Reading the interface between a nanobody and a lipid-transfer protein

The target is a non-specific lipid-transfer protein from the walnut family, Juglandaceae: MERKTNLMAFGLMMMLLILSATTARADLCQDALKSLMPCFAFLTGFSPPPPNAGCCQGAQDVLNKATTSADRKALCVCFKNVIGQGGILPDRAEQLPELCNVKTPVPIRSDVDCDKL

The binder is a nanobody that starts as: EVQLLESGGGLVQPGGSLRLSCAASGFTYGYLYMSWVRQAPGKGPEWVSGIDDETGKTYYARSVEGRFTISRDNSKNTLYLQMNSLRAEDTAVYYCAKFQIGIVGGIVILPVHRGQGTLVTVSS

Predicted structure:
């Protein structure tokens, strides 16, 4: 009884903490992904390299808004989660900054340790 | 369940016009980016146009800018591509794709869907 109650309380608390952290960063993540929407045909393999001009402008806009270490970590987690869902080709996500000539301190890979940025 | 169904393709002479439609079913209206991509016989896919449904901002490949117009009818959940001044080089299977940004359980998700395509042939 007590162990099950503690596990349920711990699980609910962990889920609430995850929801709170995700919700607190969801606006930044959503805004970044909205700016990157012109990239999605390239990122999913629906069109070939190079990314179109709207995509590259969006990538630059994302970087212009990522001014703090916290912003960069939040975007790292955002991109890692999105890439991990499938549909986006990891190699294309990794190549996007170079193909757009955008300098990014945020690696765009599913295997990145976002805490070590 | 999300399905995208392209229609409106056919045979047309150079200089002619066609209007392609992409009907979406099962979509939740929201943060939506839709695009048209085409694949000519024996060639790789080529991005043609996209629209950000929230802002209405449109994007075009240089090869079609000024000739093609992308639009969306939110009341019918339908994406359009008006193609004018068609050229032989526009001959291709045209696909639409849909990207949606959603939040499920506090986690941002990015569902991706595409249709089976519609054939456009521009020939004398």

The site runs along the target's helical residues A26 to T44, includes F46 in the following loop, and takes in V82 and Q85. Numbering is sequential along each chain, not by an antibody scheme. All structures and outcomes here are computed predictions, not measurements.

Problem: Is Y31→K in CDR1, with F99→L in CDR3, likely to gain or lose affinity?

Solution: It is predicted to lose affinity. Originally Y31 rests on target K34, and F99 on target F40 and T44, but the variant cannot be placed reliably. Charge repulsion or the loss of either ring could be responsible.

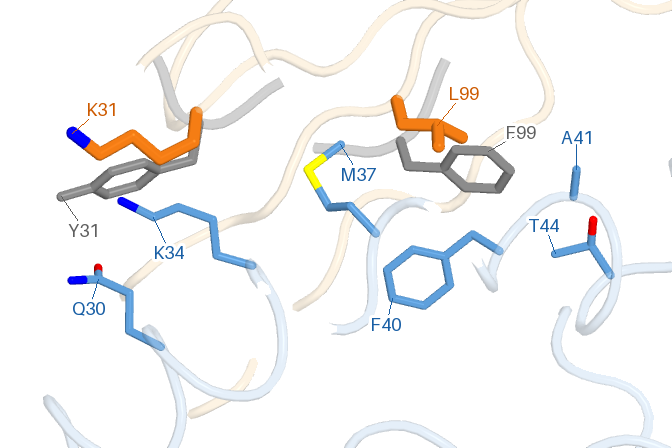
Y31→K and F99→L near target K34, F40 and T44, with old side chains gray, new ones orange and target residues blue. These views use one predicted model apiece and draw its polar contacts as dashes; the text follows the consensus of the predictions, so the two can differ.

Problem: Would you expect Y33→R in CDR1, with G105→D in CDR3, to help engagement?

Solution: No, the pair should hinder it. Y33 covers target M37 and P38, while G105 has no stable partner. The new pose is uncertain; a charge may suit that nonpolar patch poorly, though neither mutation is isolated.

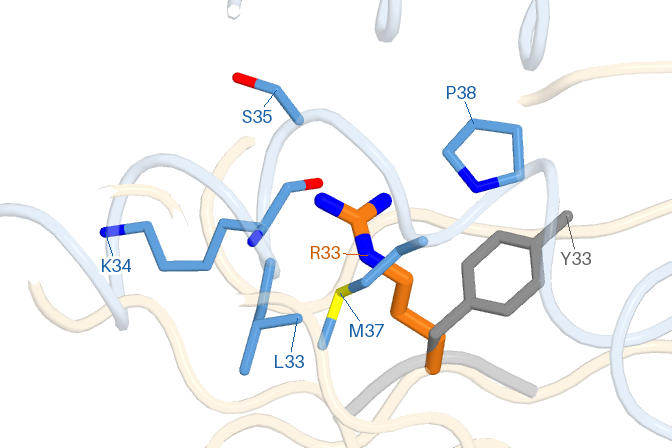
Y33→R, laid onto the earlier pose, beside target M37 and P38.

Problem: If we swap in L32→W in CDR1, does the binder hold on any differently?

Solution: Not really, by prediction, so we keep the start. L32 only grazes target M37, and the variant's placement is too uncertain to explain more.

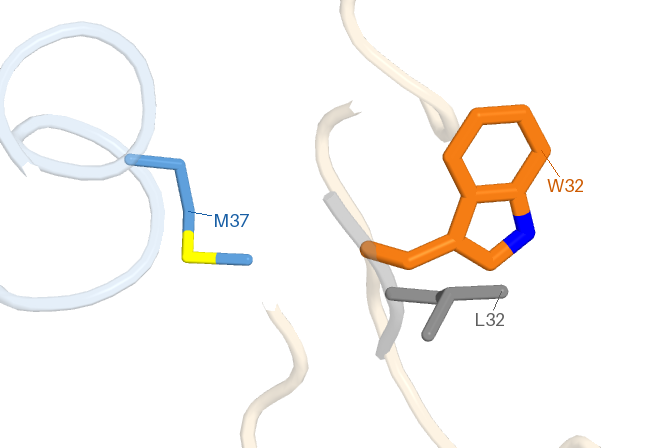
L32→W beside target M37.

Problem: Is G106→T in CDR3 likely to raise or lower affinity?

Solution: Neither; predicted affinity holds, and glycine stays. Neither residue touches the target steadily, which may explain the indifference.

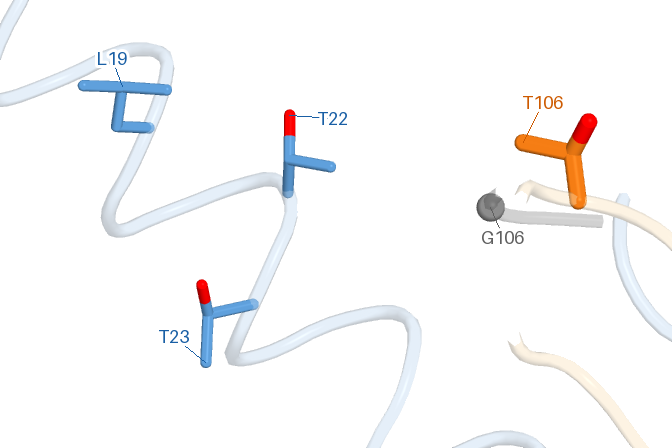
G106→T near target L19, T22 and T23.

Problem: Would you expect F99→S to help the binder engage?

Solution: No, engagement is predicted to suffer. No dependable pose emerges, but small, polar serine presumably cannot replace a ring lying against target F40 and T44.

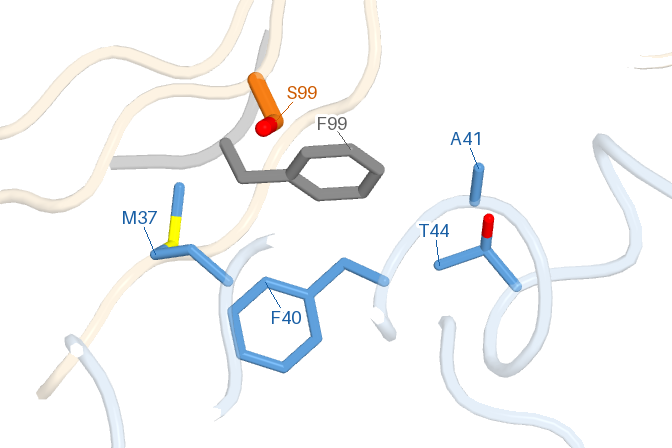
F99→S near target F40 and T44.

Problem: Does I101→L in CDR3 change the binder's hold?

Solution: Yes, the modelled hold improves, making this the best design so far. Leucine keeps target L33 and M37 but leaves K34. Nearby, F99 gains target A41, while L110 loses its backbone hydrogen bond to target Q85. These mixed changes offer no clear explanation.

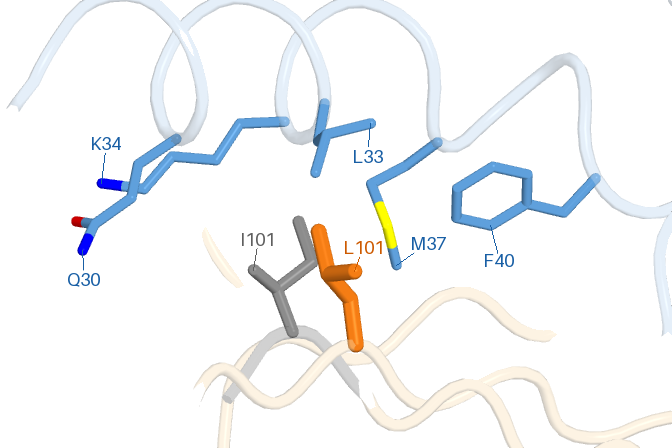
I101→L among target L33, K34 and M37.

Problem: Is Y31→R likely to gain or lose affinity?

Solution: A large loss is predicted. In the best design so far, Y31 both leans on target K34 and hydrogen-bonds to it. Arginine would bring positive charges together, a plausible cause, although its pose is unresolved.

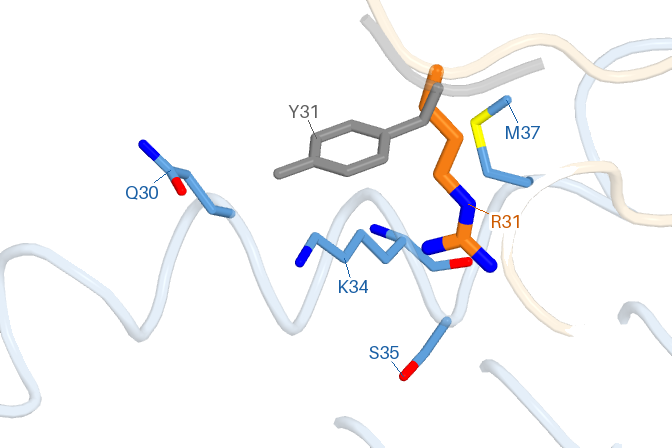
Y31→R, laid onto the earlier pose, near target K34 and M37.

Problem: Would you expect L101→I with G102→P to help?

Solution: No, predicted engagement falls sharply, leaving no trustworthy pose. L101 lies against target L33 and M37, whereas G102 has no lasting contact. Proline may restrict a bend CDR3 needs, but the effects are not separated.

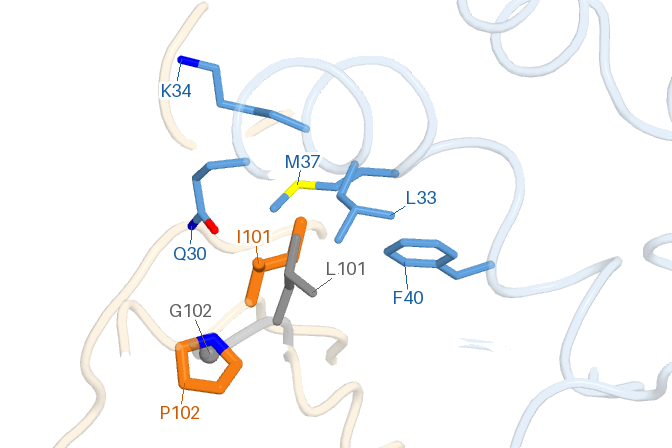
L101→I and G102→P near target L33 and M37.

Problem: With S35→I in CDR1 and A97→I in CDR3, does the binder hold on differently?

Solution: Yes, it is predicted to hold better, and both mutations carry forward. S35 merely brushes target A41 and F46; I35 settles against A41. I97 meets target F46, as alanine does. The larger nonpolar side chains probably fill this region more snugly.

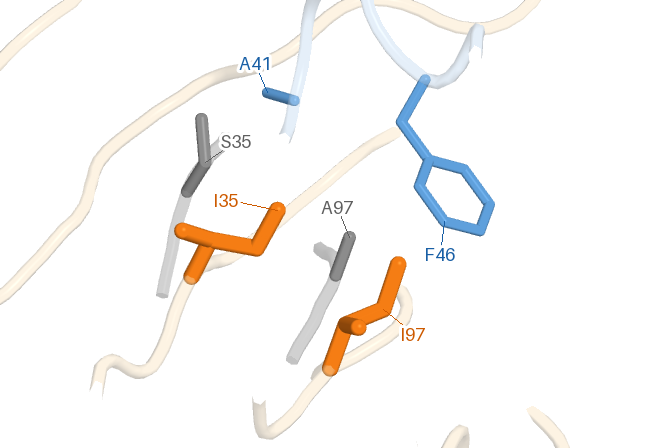
S35→I and A97→I beside target A41 and F46.

Problem: Is I97→A alone likely to gain or lose affinity?

Solution: It is expected to lose affinity, so I97 stays. Both residues reach target F46, suggesting that isoleucine contributes through its greater surface against the ring.

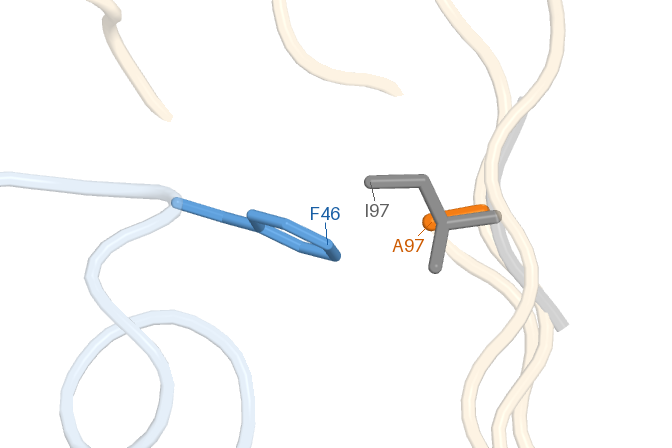
I97→A beside target F46.

Problem: Would you expect Y31→W with Y33→I to aid engagement?

Solution: No, the prediction is far worse. W31 loses tyrosine's contacts with target K34 and M37, and I33 keeps target M37 but trades P38 for F40. The pose shifts, and I35 parts from target A41.

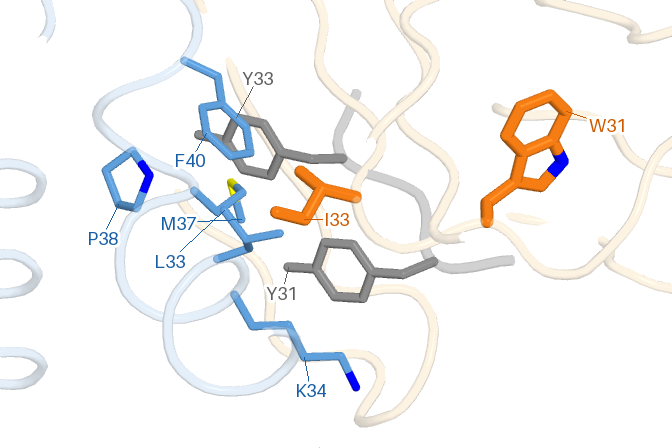
Y31→W and Y33→I near target K34, M37, P38 and F40.

Problem: If we pair Y33→I with I97→F, does the hold change?

Solution: Yes, the modelled hold weakens greatly. F97 still meets target F46, but I33 sits on target K34 and M37, away from P38. The binder shifts, and both I35 and framework W47 leave target A41.

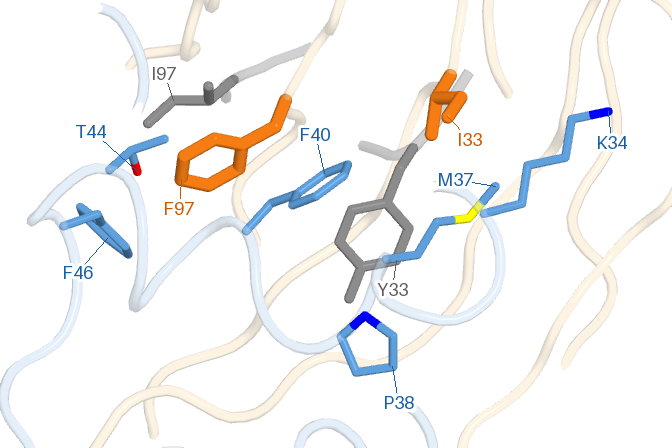
Y33→I and I97→F near target K34, M37, P38 and F46.

Problem: Is Y33→I by itself likely to gain or lose affinity?

Solution: Predicted affinity drops steeply, so this mutation is damaging without either partner. I33 touches target M37 and F40 but misses P38, while Y31 and L101 lose target M37. Tyrosine's broad ring seems to span the patch in a way that also positions its neighbours.

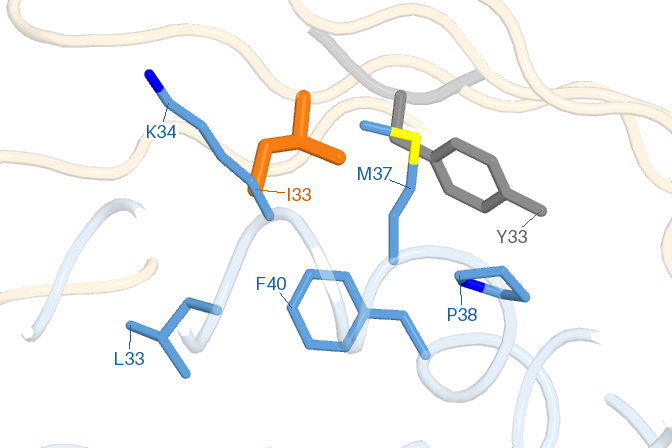
Y33→I near target M37, P38 and F40.

Problem: Would you expect L101→I with P111→R, both in CDR3, to help?

Solution: Yes, the pair should help, and it becomes the best design so far. Position 101 keeps target L33 and exchanges Q30 and M37 for F40. Neither residue at 111 has a steady target contact. Since leucine was favored earlier, a change in loop shape on replacing proline is conceivable, but the contacts do not settle the cause.

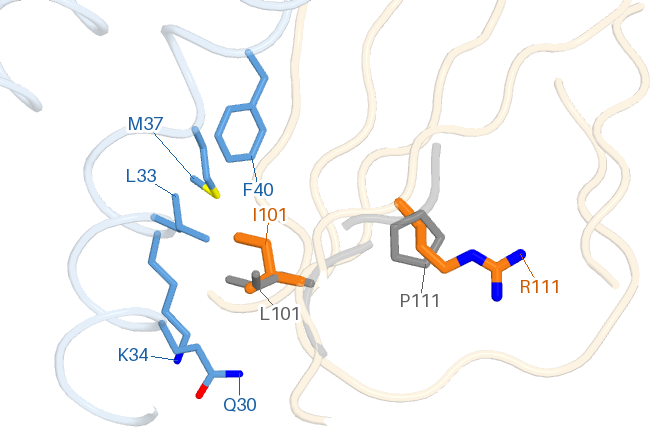
L101→I and P111→R, with target Q30, L33, M37 and F40.

Problem: If we swap in I101→V and L110→K, does the binder hold on differently?

Solution: Yes, its predicted hold is much weaker, and its placement becomes unclear. L110 normally nestles among target F40, V82 and I88, a greasy cluster likely to disfavor lysine. Shortening I101 may also cost contact with target L33 and F40.

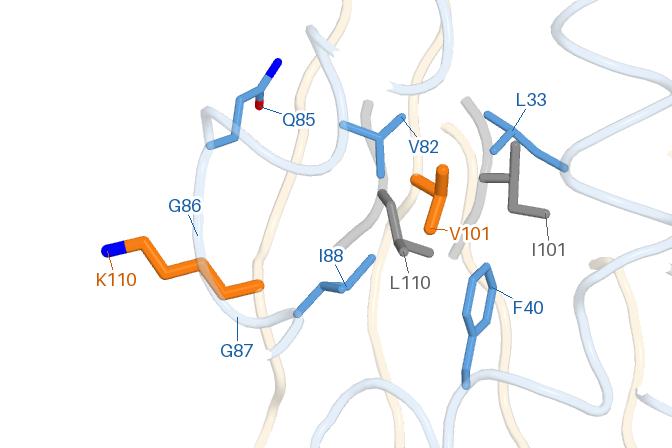
I101→V and L110→K near target L33, F40, V82 and I88.

Problem: Is G106→M likely to raise or lower affinity?

Solution: It lowers predicted affinity. Glycine only skims target T22 and A26, whereas methionine reaches target R25, C29, V77 and C78. However, binder I101, I103 and V108 lose target L33, A26 and C29 respectively, so the new contacts apparently come at the expense of established ones.

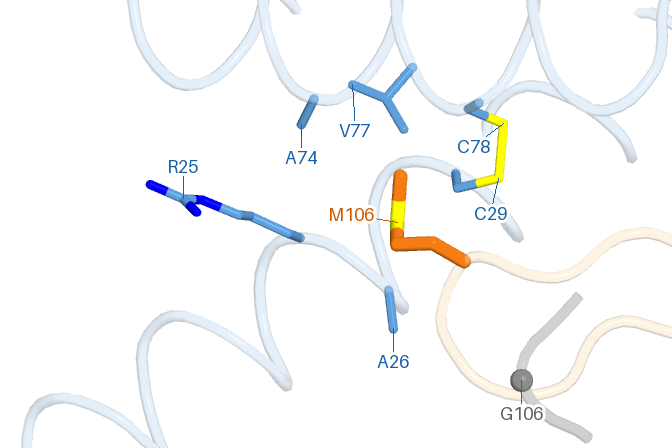
G106→M near target R25, C29, V77 and C78, with the old binder laid onto the new pose.

Problem: Would you expect Y31→R to help the present best design so far?

Solution: No, it should hinder engagement. Arginine preserves tyrosine's contacts with target K34 and M37, but its charge lies close to that lysine's, supporting the idea of repulsion.

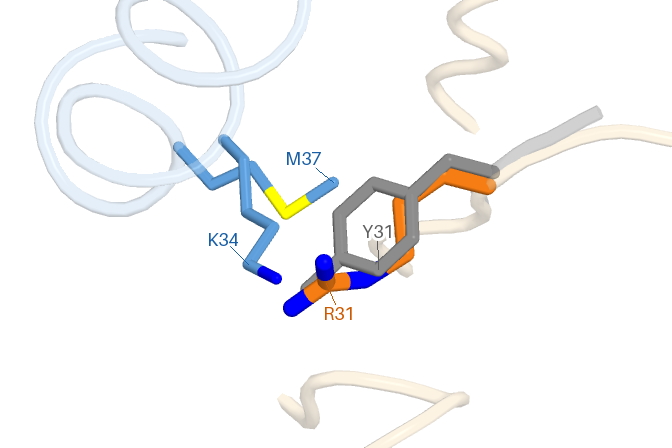
Y31→R beside target K34 and M37.

Problem: Does I101→Y change how the binder holds on?

Solution: Not really; the computed hold is about the same, and isoleucine stays. Tyrosine keeps target L33 and F40 and adds K34 and M37. There seems to be room for a ring, but touching more brings no clear benefit.

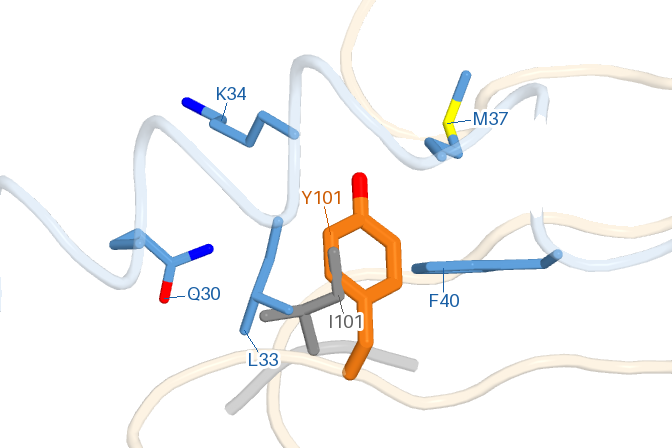
I101→Y among target L33, K34, M37 and F40.

The best design overall carries S35→I, A97→I and P111→R. It is predicted to be far better than the start, with moderate confidence in its modelled interface: EVQLLESGGGLVQPGGSLRLSCAASGFTYGYLYMIWVRQAPGKGPEWVSGIDDETGKTYYARSVEGRFTISRDNSKNTLYLQMNSLRAEDTAVYYCIKFQIGIVGGIVILRVHRGQGTLVTVSS

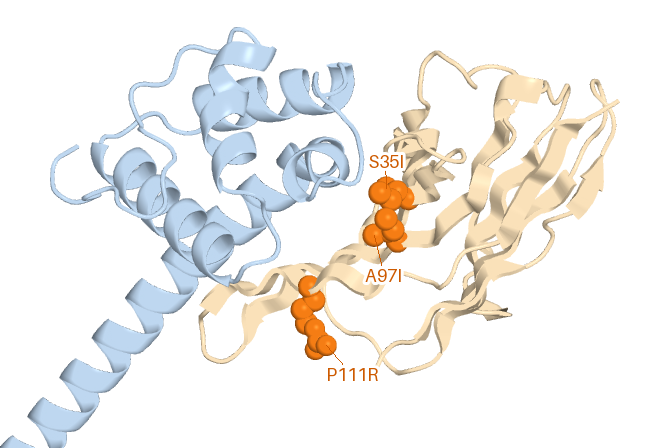
The final complex, with the target pale blue, the binder pale orange and side chains that differ from the start as orange spheres.

The predictions favor a binder that covers this target's nonpolar face. In CDR1 they favor tyrosine at 31 against target K34 and M37, and at 33 across target M37 and P38, while E54 in CDR2 forms a salt bridge with target K34. They prefer isoleucine to alanine at 97, which joins binder V37, P45, V112 and R114 around target F46.

Around target F40, the favored design keeps aromatic F99, nonpolar L110 and a sizeable hydrophobic residue at 101, where several shapes fit. The backbones of binder V108 and L110 hydrogen-bond to target Q85. I35 and R111 belong to favorable pairs, though neither is tested alone. The predictions argue against positive charge at 31, isoleucine at 33, serine at 99 and methionine at 106. More tentatively, from paired mutations, they discourage proline at 102 and charge at 33 or 110.